# Mutations at the interface of an antibody Fv with a Panacea domain protein

The target was an antitoxin SocA-like Panacea domain-containing protein from Fusobacterium, possibly a single domain of it. Its site spanned helices and loops, mixing aromatic side chains with serines and a few charged residues.

Target sequence: MFDAVQLAWFILRRCANSGTPISNLQLQKMLYFLQRANLQRENEALFFQNIRAWQFGPVVREVYYTFSVFSSLKIIPEDSDPNPVDIILEPFLLEEIDRRSTQRPWDLVDETHQKGGAWDIIFRDGLGNDKIIPLELIRNDG

Starting antibody: VH: QVQLVQSGAEVKKPGASVKVSCKAFGYIFLRFSIHWVRQAPGQGLEWVGWINPKSGNANYAQKFQGRVTMTRDTSISTAYMELSRLRSDDTAVYYCARPGLFDSGFDIWGQGTMVTVSS VL: DIQMTQSPSSVSASVGDRVTIACRASESVDKDLNWYQQRPGKAPQLLIYAANILESGVPSRFSGSGSGTDFTLTINSLQPEDFATYYCQQNYGDSLTFGGGTKLEIK

Here is the predicted structure of the unmutated complex.
Amino acid sequence: MFDAVQLAWFILRRCANSGTPISNLQLQKMLYFLQRANLQRENEALFFQNIRAWQFGPVVREVYYTFSVFSSLKIIPEDSDPNPVDIILEPFLLEEIDRRSTQRPWDLVDETHQKGGAWDIIFRDGLGNDKIIPLELIRNDG
Amino acid sequence: QVQLVQSGAEVKKPGASVKVSCKAFGYIFLRFSIHWVRQAPGQGLEWVGWINPKSGNANYAQKFQGRVTMTRDTSISTAYMELSRLRSDDTAVYYCARPGLFDSGFDIWGQGTMVTVSS
Amino acid sequence: DIQMTQSPSSVSASVGDRVTIACRASESVDKDLNWYQQRPGKAPQLLIYAANILESGVPSRFSGSGSGTDFTLTINSLQPEDFATYYCQQNYGDSLTFGGGTKLEIK
């Protein structure tokens, strides 16, 4: 089980090195889809931070505030930024990262907003803003 | 309360430099970018650039490359914009602004700093 | 840079009217389009973000629509306090750009 902030640096470096850098918004959706994929495939969480329901879909707060300084910009890590070389992901997770990195940001958001989905159940048109999305709901999503 | 407070009005001669400050209150300064936007009298809004207060890295609109420098002092939660080799057409109100969550537009603006460049 | 073109540059309308303001981007900005209101002598205020989401505290008579290159701000049942200049702004690109503004005059 990884630290989501370290996992975020890994994801950002992989996307930038592949020529498809992503924004903070895309990064949050990426973390959601990776957590869901790992819960469904391996029956365990990929990272230990909670996922919360916000206006634009699922968010990992610790990751959001680490990268909020980038606004809407694509994030390209610098040499001085963390480089978590000890993170090794299964091929199905790497494939998920690569596939999702080319999707339009608003399409990623729309996918997480599906009626009756994990985010929708918790967010309830804002009544559940910033509430935790339970892992069981995430596993059963999609 | 969340706010941005700017330094006072400046009168400068052509060829001089001006440095405008923008102090942040009520939020964690290192978590949000600071943008600078200017407005000449009777004209529209023009983006000047932005700074990452955590790293100190800045990006400038092409029009201002080579004449603008954005810095910050994290110990006093203050951002700065310095514009050099001033011309009369640099006369404008200069605003600092902060984006909202997921860059929901600039939801917090400073009060503006009038910079007048005249001979 | 992505150019933002607003039309009309000015409009006169009466209290109670419906007003529409158009904004066109020179290339797709997806939904990364914001609208601001600026009263004379004041800083701009955010009205709408992500093309169609009202900022907290903005009256429901304001609405935004569009995606890609063509966007519209609509004010239903115009009120006296809506006298102001309105700007669109894209935050899709590496450089942010504003439209030229639309001055709304009451009467």
């Amino acid at each position: 089980m990884f630290d989501a902030v370290q996992l975020a640096w890994f994801i950002l470096r992989r996307c930038a090195n592949s020529g498809t850098p992503i924004s903070n918004l895309q990064l949050q959706k990426m973390l959601y889809f990776l957590q869901r994929a790992n819960l469904q495939r391996e029956n365990e969480a990929l990272f230990f931070q909670n996922i919360r329901a916000w206006q634009f879909g699922p968010v990992v707060r610790e990751v959001y505030y680490t990268f909020s300084v980038f606004s809407s910009l694509k994030i390209i890590p610098e040499d001085s930024d963390p480089n978590p070389v000890d993170i090794i992901l299964e091929p199905f997770l790497l494939e998920e990262i690569d596939r999702r990195s080319t999707q339009r940001p608003w399409d990623l958001v729309d996918e997480t907003h599906q009626k009756g989905g994990a985010w929708d159940i918790i967010f309830r048109d804002g009544l559940g803003n910033d509430k935790i999305i339970p892992l069981e709901l995430i596993r059963n999503d999609g | 309360q969340v706010q941005l407070v700017q330094s006072g009005a400046e009168v400068k001669k052509p060829g001089a430099s001006v440095k405008v400050s923008c102090k942040a209150f009520g939020y964690i300064f290192l978590r949000f970018s600071i943008h600078w936007v200017r407005q000449a009298p009777g004209q529209g809004l023009e983006w000047v650039g932005w700074i990452n207060p955590k790293s100190g890295n800045a990006n400038y609109a092409q029009k201002f490359q080579g004449r603008v420098t954005m810095t910050r002092d994290t110990s006093i939660s203050t951002a700065y914009m310095e514009l050099s080799r001033l011309r009369s057409d640099d006369t404008a109100v200069y605003y600092c602004a902060r984006p909202g969550l997921f860059d929901s537009g600039f939801d917090i603006w400073g009060q503006g700093t009038m910079v007048t460049v005249s001979s | 840079d992505i150019q933002m073109t607003q039309s009309p540059s000015s409009v006169s309308a009466s209290v109670g009217d419906r007003v529409t303001i158009a904004c066109r981007a020179s290339e797709s900005v997806d939904k990364d389009l914001n609208w601001y209101q600026q009263r004379p002598g004041k800083a701009p205020q955010l009205l709408i973000y992500a093309a169609n989401i009202l900022e907290s505290g903005v009256p429901s008579r304001f609405s935004g629509s569009g995606s890609g290159t063509d966007f519209t701000l609509t004010i239903n049942s115009l009120q006296p306090e809506d006298f102001a200049t309105y700007y669109c702004q894209q935050n899709y690109g590496d450089s942010l750009t504003f439209g030229g503004g639309t001055k709304l005059e009451i009467k």

All structures and outcomes came from comparing computed models of the complex, and none was measured. Numbering is sequential along each chain; H: and L: mark the antibody's heavy and light chains, and target residues have no prefix.

Initially, CDR-H3 lay against W54, F56, Y64, S71 and S72, CDR-H1 met Y65, S68 and V69, and the light chain gathered around W106. Each design was compared with the parent sequence, meaning the best one so far.

## Design 1: H:R31->N / L:D30->N

By the model, H:R31->N / L:D30->N made the antibody far less likely to bind. H:R31 had rested on Y65 and hydrogen-bonded through its backbone to S68 and V69, while L:D30 had touched W106 and formed a salt bridge with R104. Neutral asparagine cannot form that bridge, but the mutant could not be placed reliably, leaving the cause uncertain.

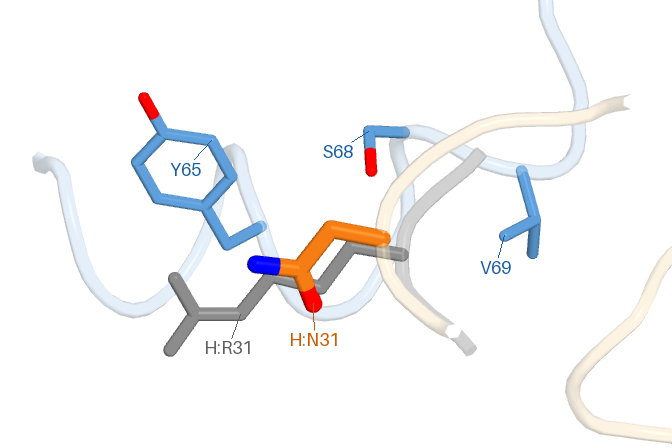
H:R31->N is shown with Y65, S68 and V69, with the old side chain gray, the new one orange and target residues blue. These views use one predicted model apiece and draw its polar contacts as dashes; the text goes by what most predictions agree on, which may be fewer bonds.

## Design 2: H:D103->A / L:N91->R

H:D103->A / L:N91->R was expected to hurt severely. Both original residues had hydrogen-bonded to S72, and H:D103 had also contacted S71. No dependable complex emerged; losing the carboxylate or crowding the serines with arginine were both plausible causes.

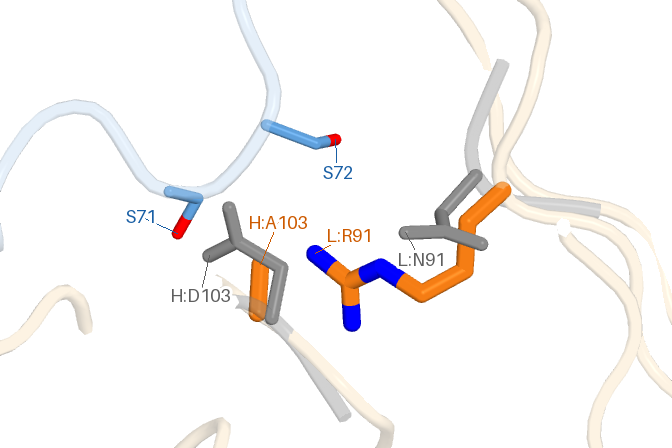
H:D103->A / L:N91->R is shown with target residues S71 and S72.

## Design 3: H:L30->M / H:S33->N

With H:L30->M / H:S33->N, predicted binding became much less likely. Methionine only grazed V69, as leucine had. H:N33 kept the hydrogen bond to S71, lay against V69 and bonded to its backbone, and L:I53 reached Q55. These added contacts did not explain the decline.

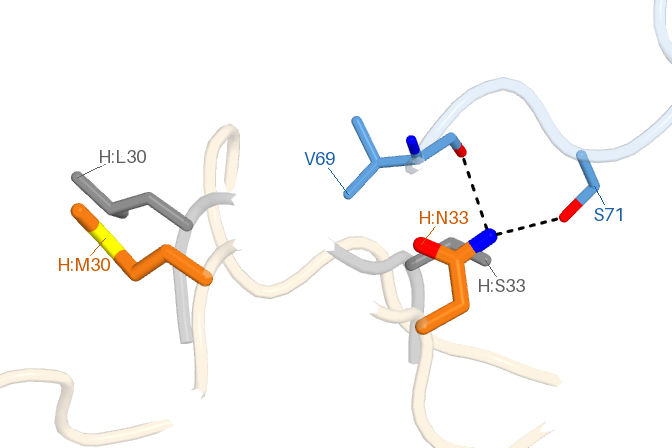
H:L30->M / H:S33->N appears beside target residues V69 and S71.

## Design 4: H:L101->I / L:K31->R

The model rated H:L101->I / L:K31->R more likely to bind, and this design became the parent sequence. Isoleucine in CDR-H3 kept leucine's contact with Y64 but not W54. In CDR-L1, arginine stayed on W106 and added a salt bridge to D110, while H:D103 gained another hydrogen bond to S72. Arginine's longer reach may have suited this pairing of a ring and an acid, although neither mutation was tested alone.

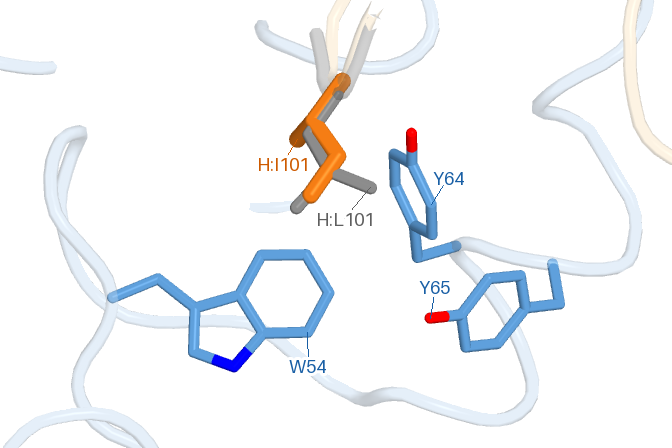
H:L101->I is drawn with target residues W54, Y64 and Y65.

## Design 5: H:R31->Y / H:P53->T

H:R31->Y / H:P53->T left the predicted chance of binding about unchanged and was not kept. Tyrosine preserved the Y65 contact and the backbone bond to S68, but not the bond to V69. In CDR-H2, threonine largely gave up proline's contact with V69, while H:K54 settled against that valine, perhaps compensating.

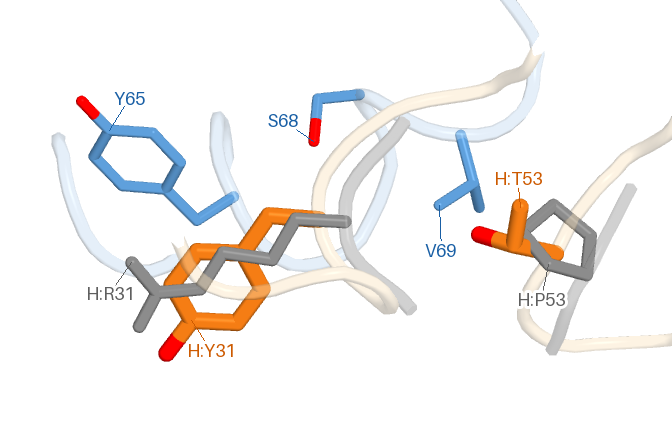
H:R31->Y / H:P53->T is shown with target residues Y65, S68 and V69.

## Design 6: H:R31->Y / H:P99->I

The H:R31->Y / H:P99->I design was less likely to bind, by the model. Tyrosine behaved as before, and isoleucine, like proline, only brushed S71. That serine lost hydrogen bonds from H:S33 and H:H35 but gained one from H:D103. Since design 5 had tolerated the tyrosine, suspicion fell on removing a proline that may have shaped CDR-H3.

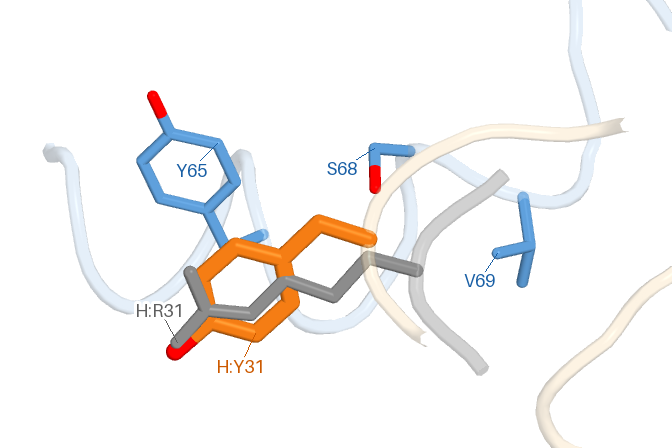
Target residues Y65, S68 and V69 are drawn beside H:R31->Y.

## Design 7: H:R31->W / H:S33->V

H:R31->W / H:S33->V was expected neither to help nor to hurt, so the parent sequence stood. Tryptophan retained the Y65 and S68 contacts, while valine traded serine's bond to S71 for nonpolar contact with V69. H:D103 gained a bond to S71, possibly offsetting those lost from H:H35 to S71 and from L:N91 to S72.

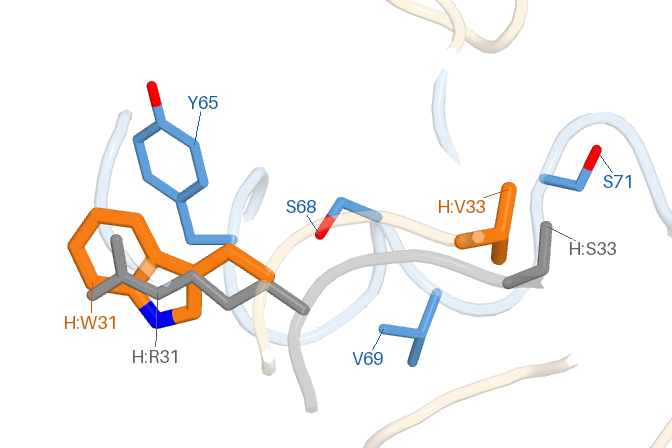
H:R31->W / H:S33->V appears with target residues Y65, S68, V69 and S71.

## Design 8: H:R31->S / H:I101->R

Modelled binding was less likely after H:R31->S / H:I101->R. Serine kept the backbone bond to S68 but lost Y65 and V69. H:R101 lay against W54 and Y64, while H:H35 and H:D103 lost bonds to S71 and S72, respectively. Uncovering Y65 or placing a charge among aromatic rings could each have been costly.

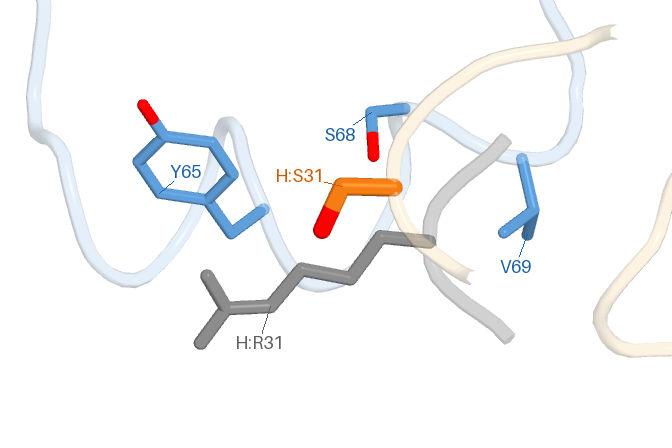
H:R31->S is shown with target residues Y65, S68 and V69.

## Design 9: H:D103->T / L:R31->F

H:D103->T / L:R31->F was predicted to hurt greatly. The aspartate had bonded to both the backbone and side chain of S72, and the arginine had engaged W106 and D110. The new complex was too uncertain to interpret, although threonine lacks the carboxylate and phenylalanine cannot form a salt bridge.

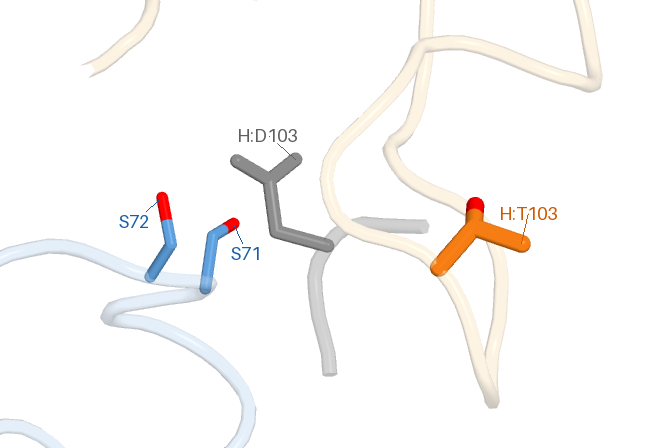
H:D103->T is drawn with target residues S71 and S72.

## Design 10: H:S33->A / H:S104->L

H:S33->A / H:S104->L was expected to help, and both mutations entered the parent sequence. Alanine gave up the hydrogen bond to S71 and only skimmed the target. Whereas H:S104 had made no stable contact, leucine lay against F56 and W106, and H:F102 lost its contact with F56. Bridging two aromatic rings with a nonpolar side chain offered a plausible explanation, but the alanine's share was not separated.

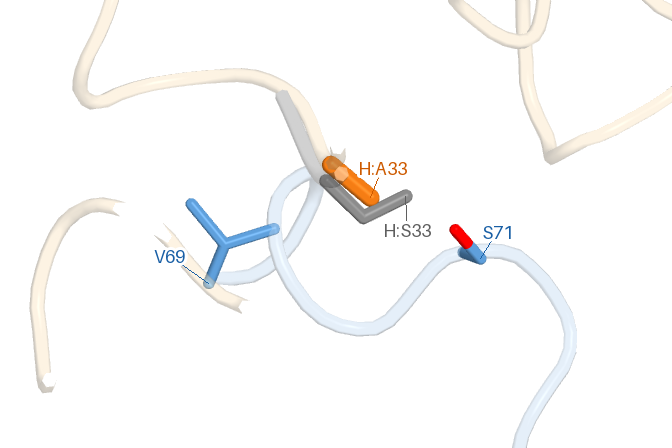
H:S33->A appears beside target residues V69 and S71.

## Design 11: H:F102->M / L:L96->Y

By the model, H:F102->M / L:L96->Y was about as likely to bind as the parent sequence, which was retained. Phenylalanine had contacted N24, L25, Q28, V59 and Y64; methionine instead met W54 and F56, with a backbone bond to Y64. Unlike leucine, L:Y96 reached the target, bonding to S72 and touching L73. These gains may have balanced the contacts lost from H:D103 to S72 and from H:L104 to W106.

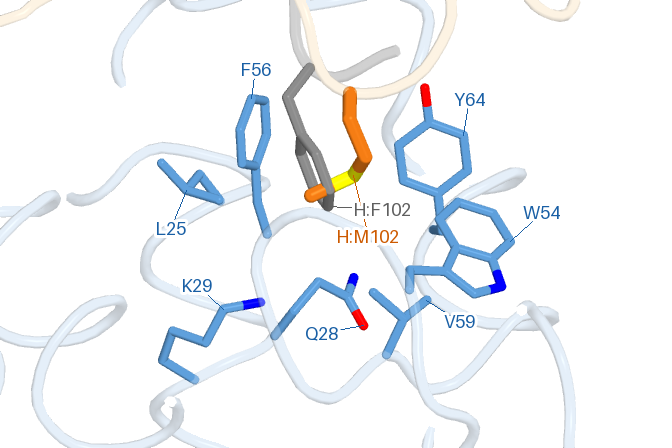
H:F102->M is shown with target residues including L25, Q28, W54, F56, V59 and Y64.

## Design 12: H:A58->T / L:E55->Q

H:A58->T / L:E55->Q lowered the predicted likelihood of binding. Neither position engaged the target consistently before or after, and the only new contact, between H:W50 and S71, did not account for the result.

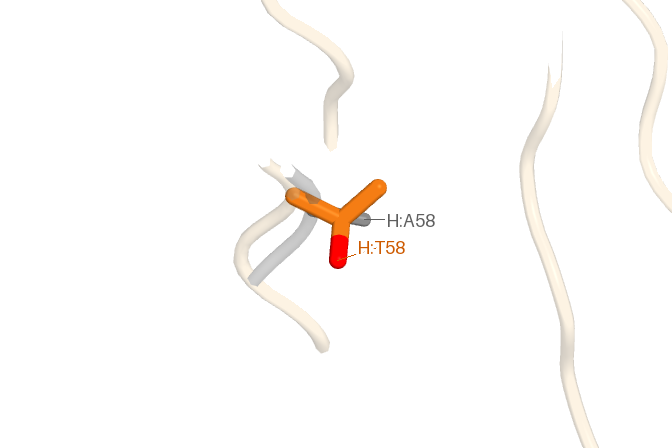
H:A58->T is shown with no target residue near enough to draw.

## Design 13: H:R31->Y / H:P99->I

Applied to the newer parent sequence, H:R31->Y / H:P99->I was expected to hurt badly. Tyrosine kept all of arginine's contacts, isoleucine now pressed on S71, and H:P53 and H:F102 gained contacts with V69 and W54, respectively. H:H35 again lost its bond to S71, suggesting that extra packing could not make up for a disturbance at the base of CDR-H3.

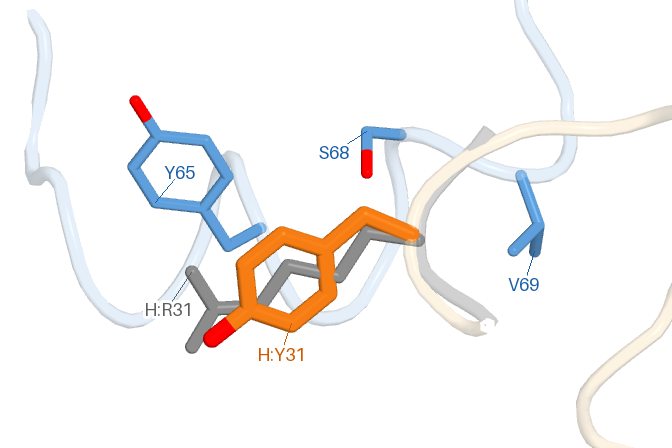
H:R31->Y appears with target residues Y65, S68 and V69.

## Design 14: L:R31->T / L:A50->V

The model found L:R31->T / L:A50->V far less likely to bind. Threonine hydrogen-bonded to W106 instead of lying against it, and the D110 salt bridge disappeared. Valine still touched W106, but L:D30 moved its packing from W106 to R104, and H:H35 lost its S71 bond. The missing charge, the added bulk in CDR-L2, or both may have been responsible.

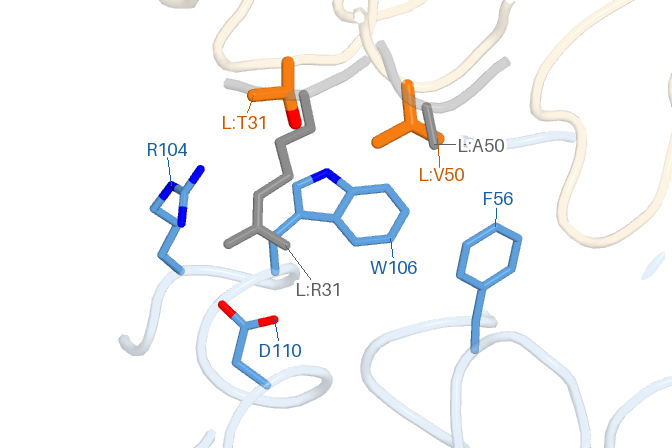
L:R31->T / L:A50->V is drawn with target residues F56, R104, W106 and D110.

## Design 15: L:D30->W / L:N91->H

Predicted binding became far less likely with L:D30->W / L:N91->H. The model gave no trustworthy arrangement of the complex. Tryptophan removed the acid that had paired with R104, and histidine may have disturbed the backbone bond to S72.

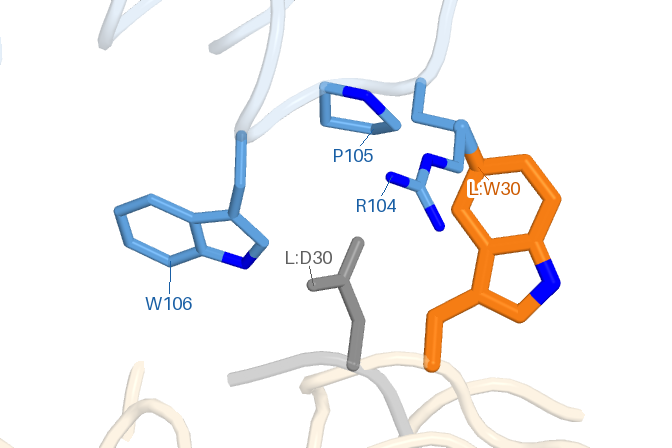
L:D30->W is shown with target residues R104, P105 and W106.

## Design 16: H:G100->E / L:N91->L

H:G100->E / L:N91->L was expected to hurt sharply. Glutamate lost glycine's faint contact with Y64, leucine no longer made the backbone bond to S72, and H:D103 also lost its S72 bond. Glycine's flexibility or asparagine's polar side chain may have held the loops in position around this serine.

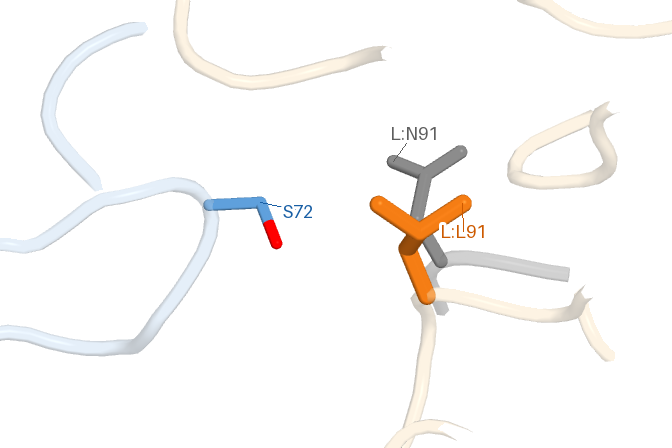
L:N91->L appears beside target residue S72.

## Design 17: H:I101->P / H:L104->I

H:I101->P / H:L104->I made binding less likely in the model. In this parent sequence H:I101 had contacted both W54 and Y64, whereas proline scarcely reached Y64. H:I104 kept F56 and W106, but H:D103 lost its bond to S72. Proline's shorter reach and rigid backbone seemed the likelier cause, though it was not tested alone.

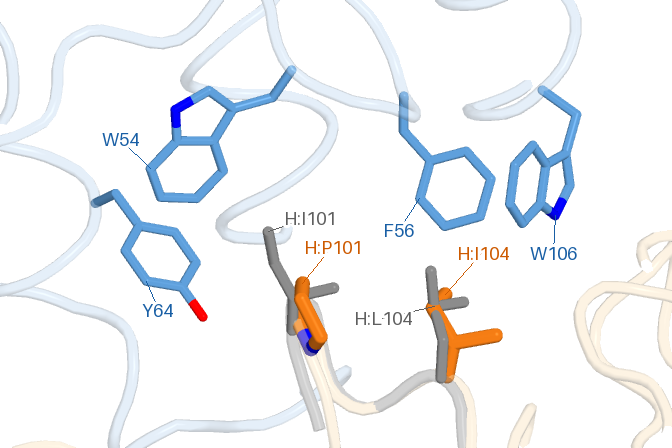
H:I101->P / H:L104->I is shown with target residues W54, F56, Y64 and W106.

## The resulting antibody

Design 10 was the best overall, carrying H:S33->A / H:L101->I / H:S104->L / L:K31->R. It was predicted to be more likely to bind than the starting antibody, and its interface was modelled with confidence.

Final antibody: VH: QVQLVQSGAEVKKPGASVKVSCKAFGYIFLRFAIHWVRQAPGQGLEWVGWINPKSGNANYAQKFQGRVTMTRDTSISTAYMELSRLRSDDTAVYYCARPGIFDLGFDIWGQGTMVTVSS VL: DIQMTQSPSSVSASVGDRVTIACRASESVDRDLNWYQQRPGKAPQLLIYAANILESGVPSRFSGSGSGTDFTLTINSLQPEDFATYYCQQNYGDSLTFGGGTKLEIK

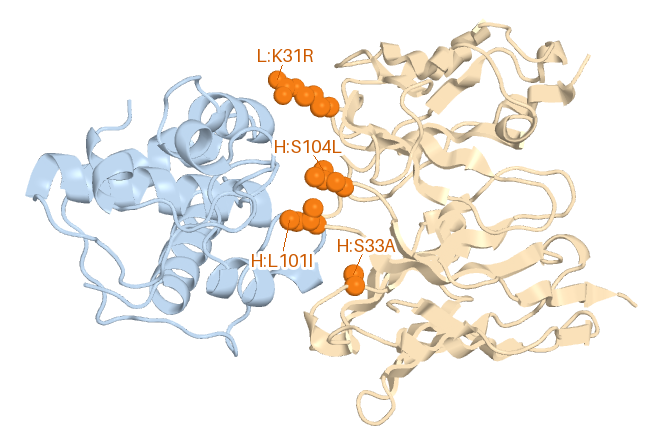
The whole final complex is shown with the target pale blue, the antibody pale orange and the mutated side chains as orange spheres.

## What the target wants from a binder

The predictions favored nonpolar side chains on the target's aromatic surface: H:I101 on W54 and Y64, H:L104 against F56 and W106, and phenylalanine at H:102, where methionine was tolerated alongside L:Y96. Around W106 they favored complementary charges, with L:D30 facing R104 and L:R31 facing D110, and a small L:A50.

S71 and S72 were best served by the polar partners H:H35, H:D103 and L:N91. H:31 accepted arginine or a large aromatic residue over Y65, and H:33 accepted serine, alanine or valine.

The predictions argued against removing the CDR-L1 charges, replacing H:D103 or L:N91, altering H:P99 or H:G100, or placing arginine or proline at H:101. Because mutations came in pairs, each preference remained an inference, and added contacts alone did not reliably signal a better design.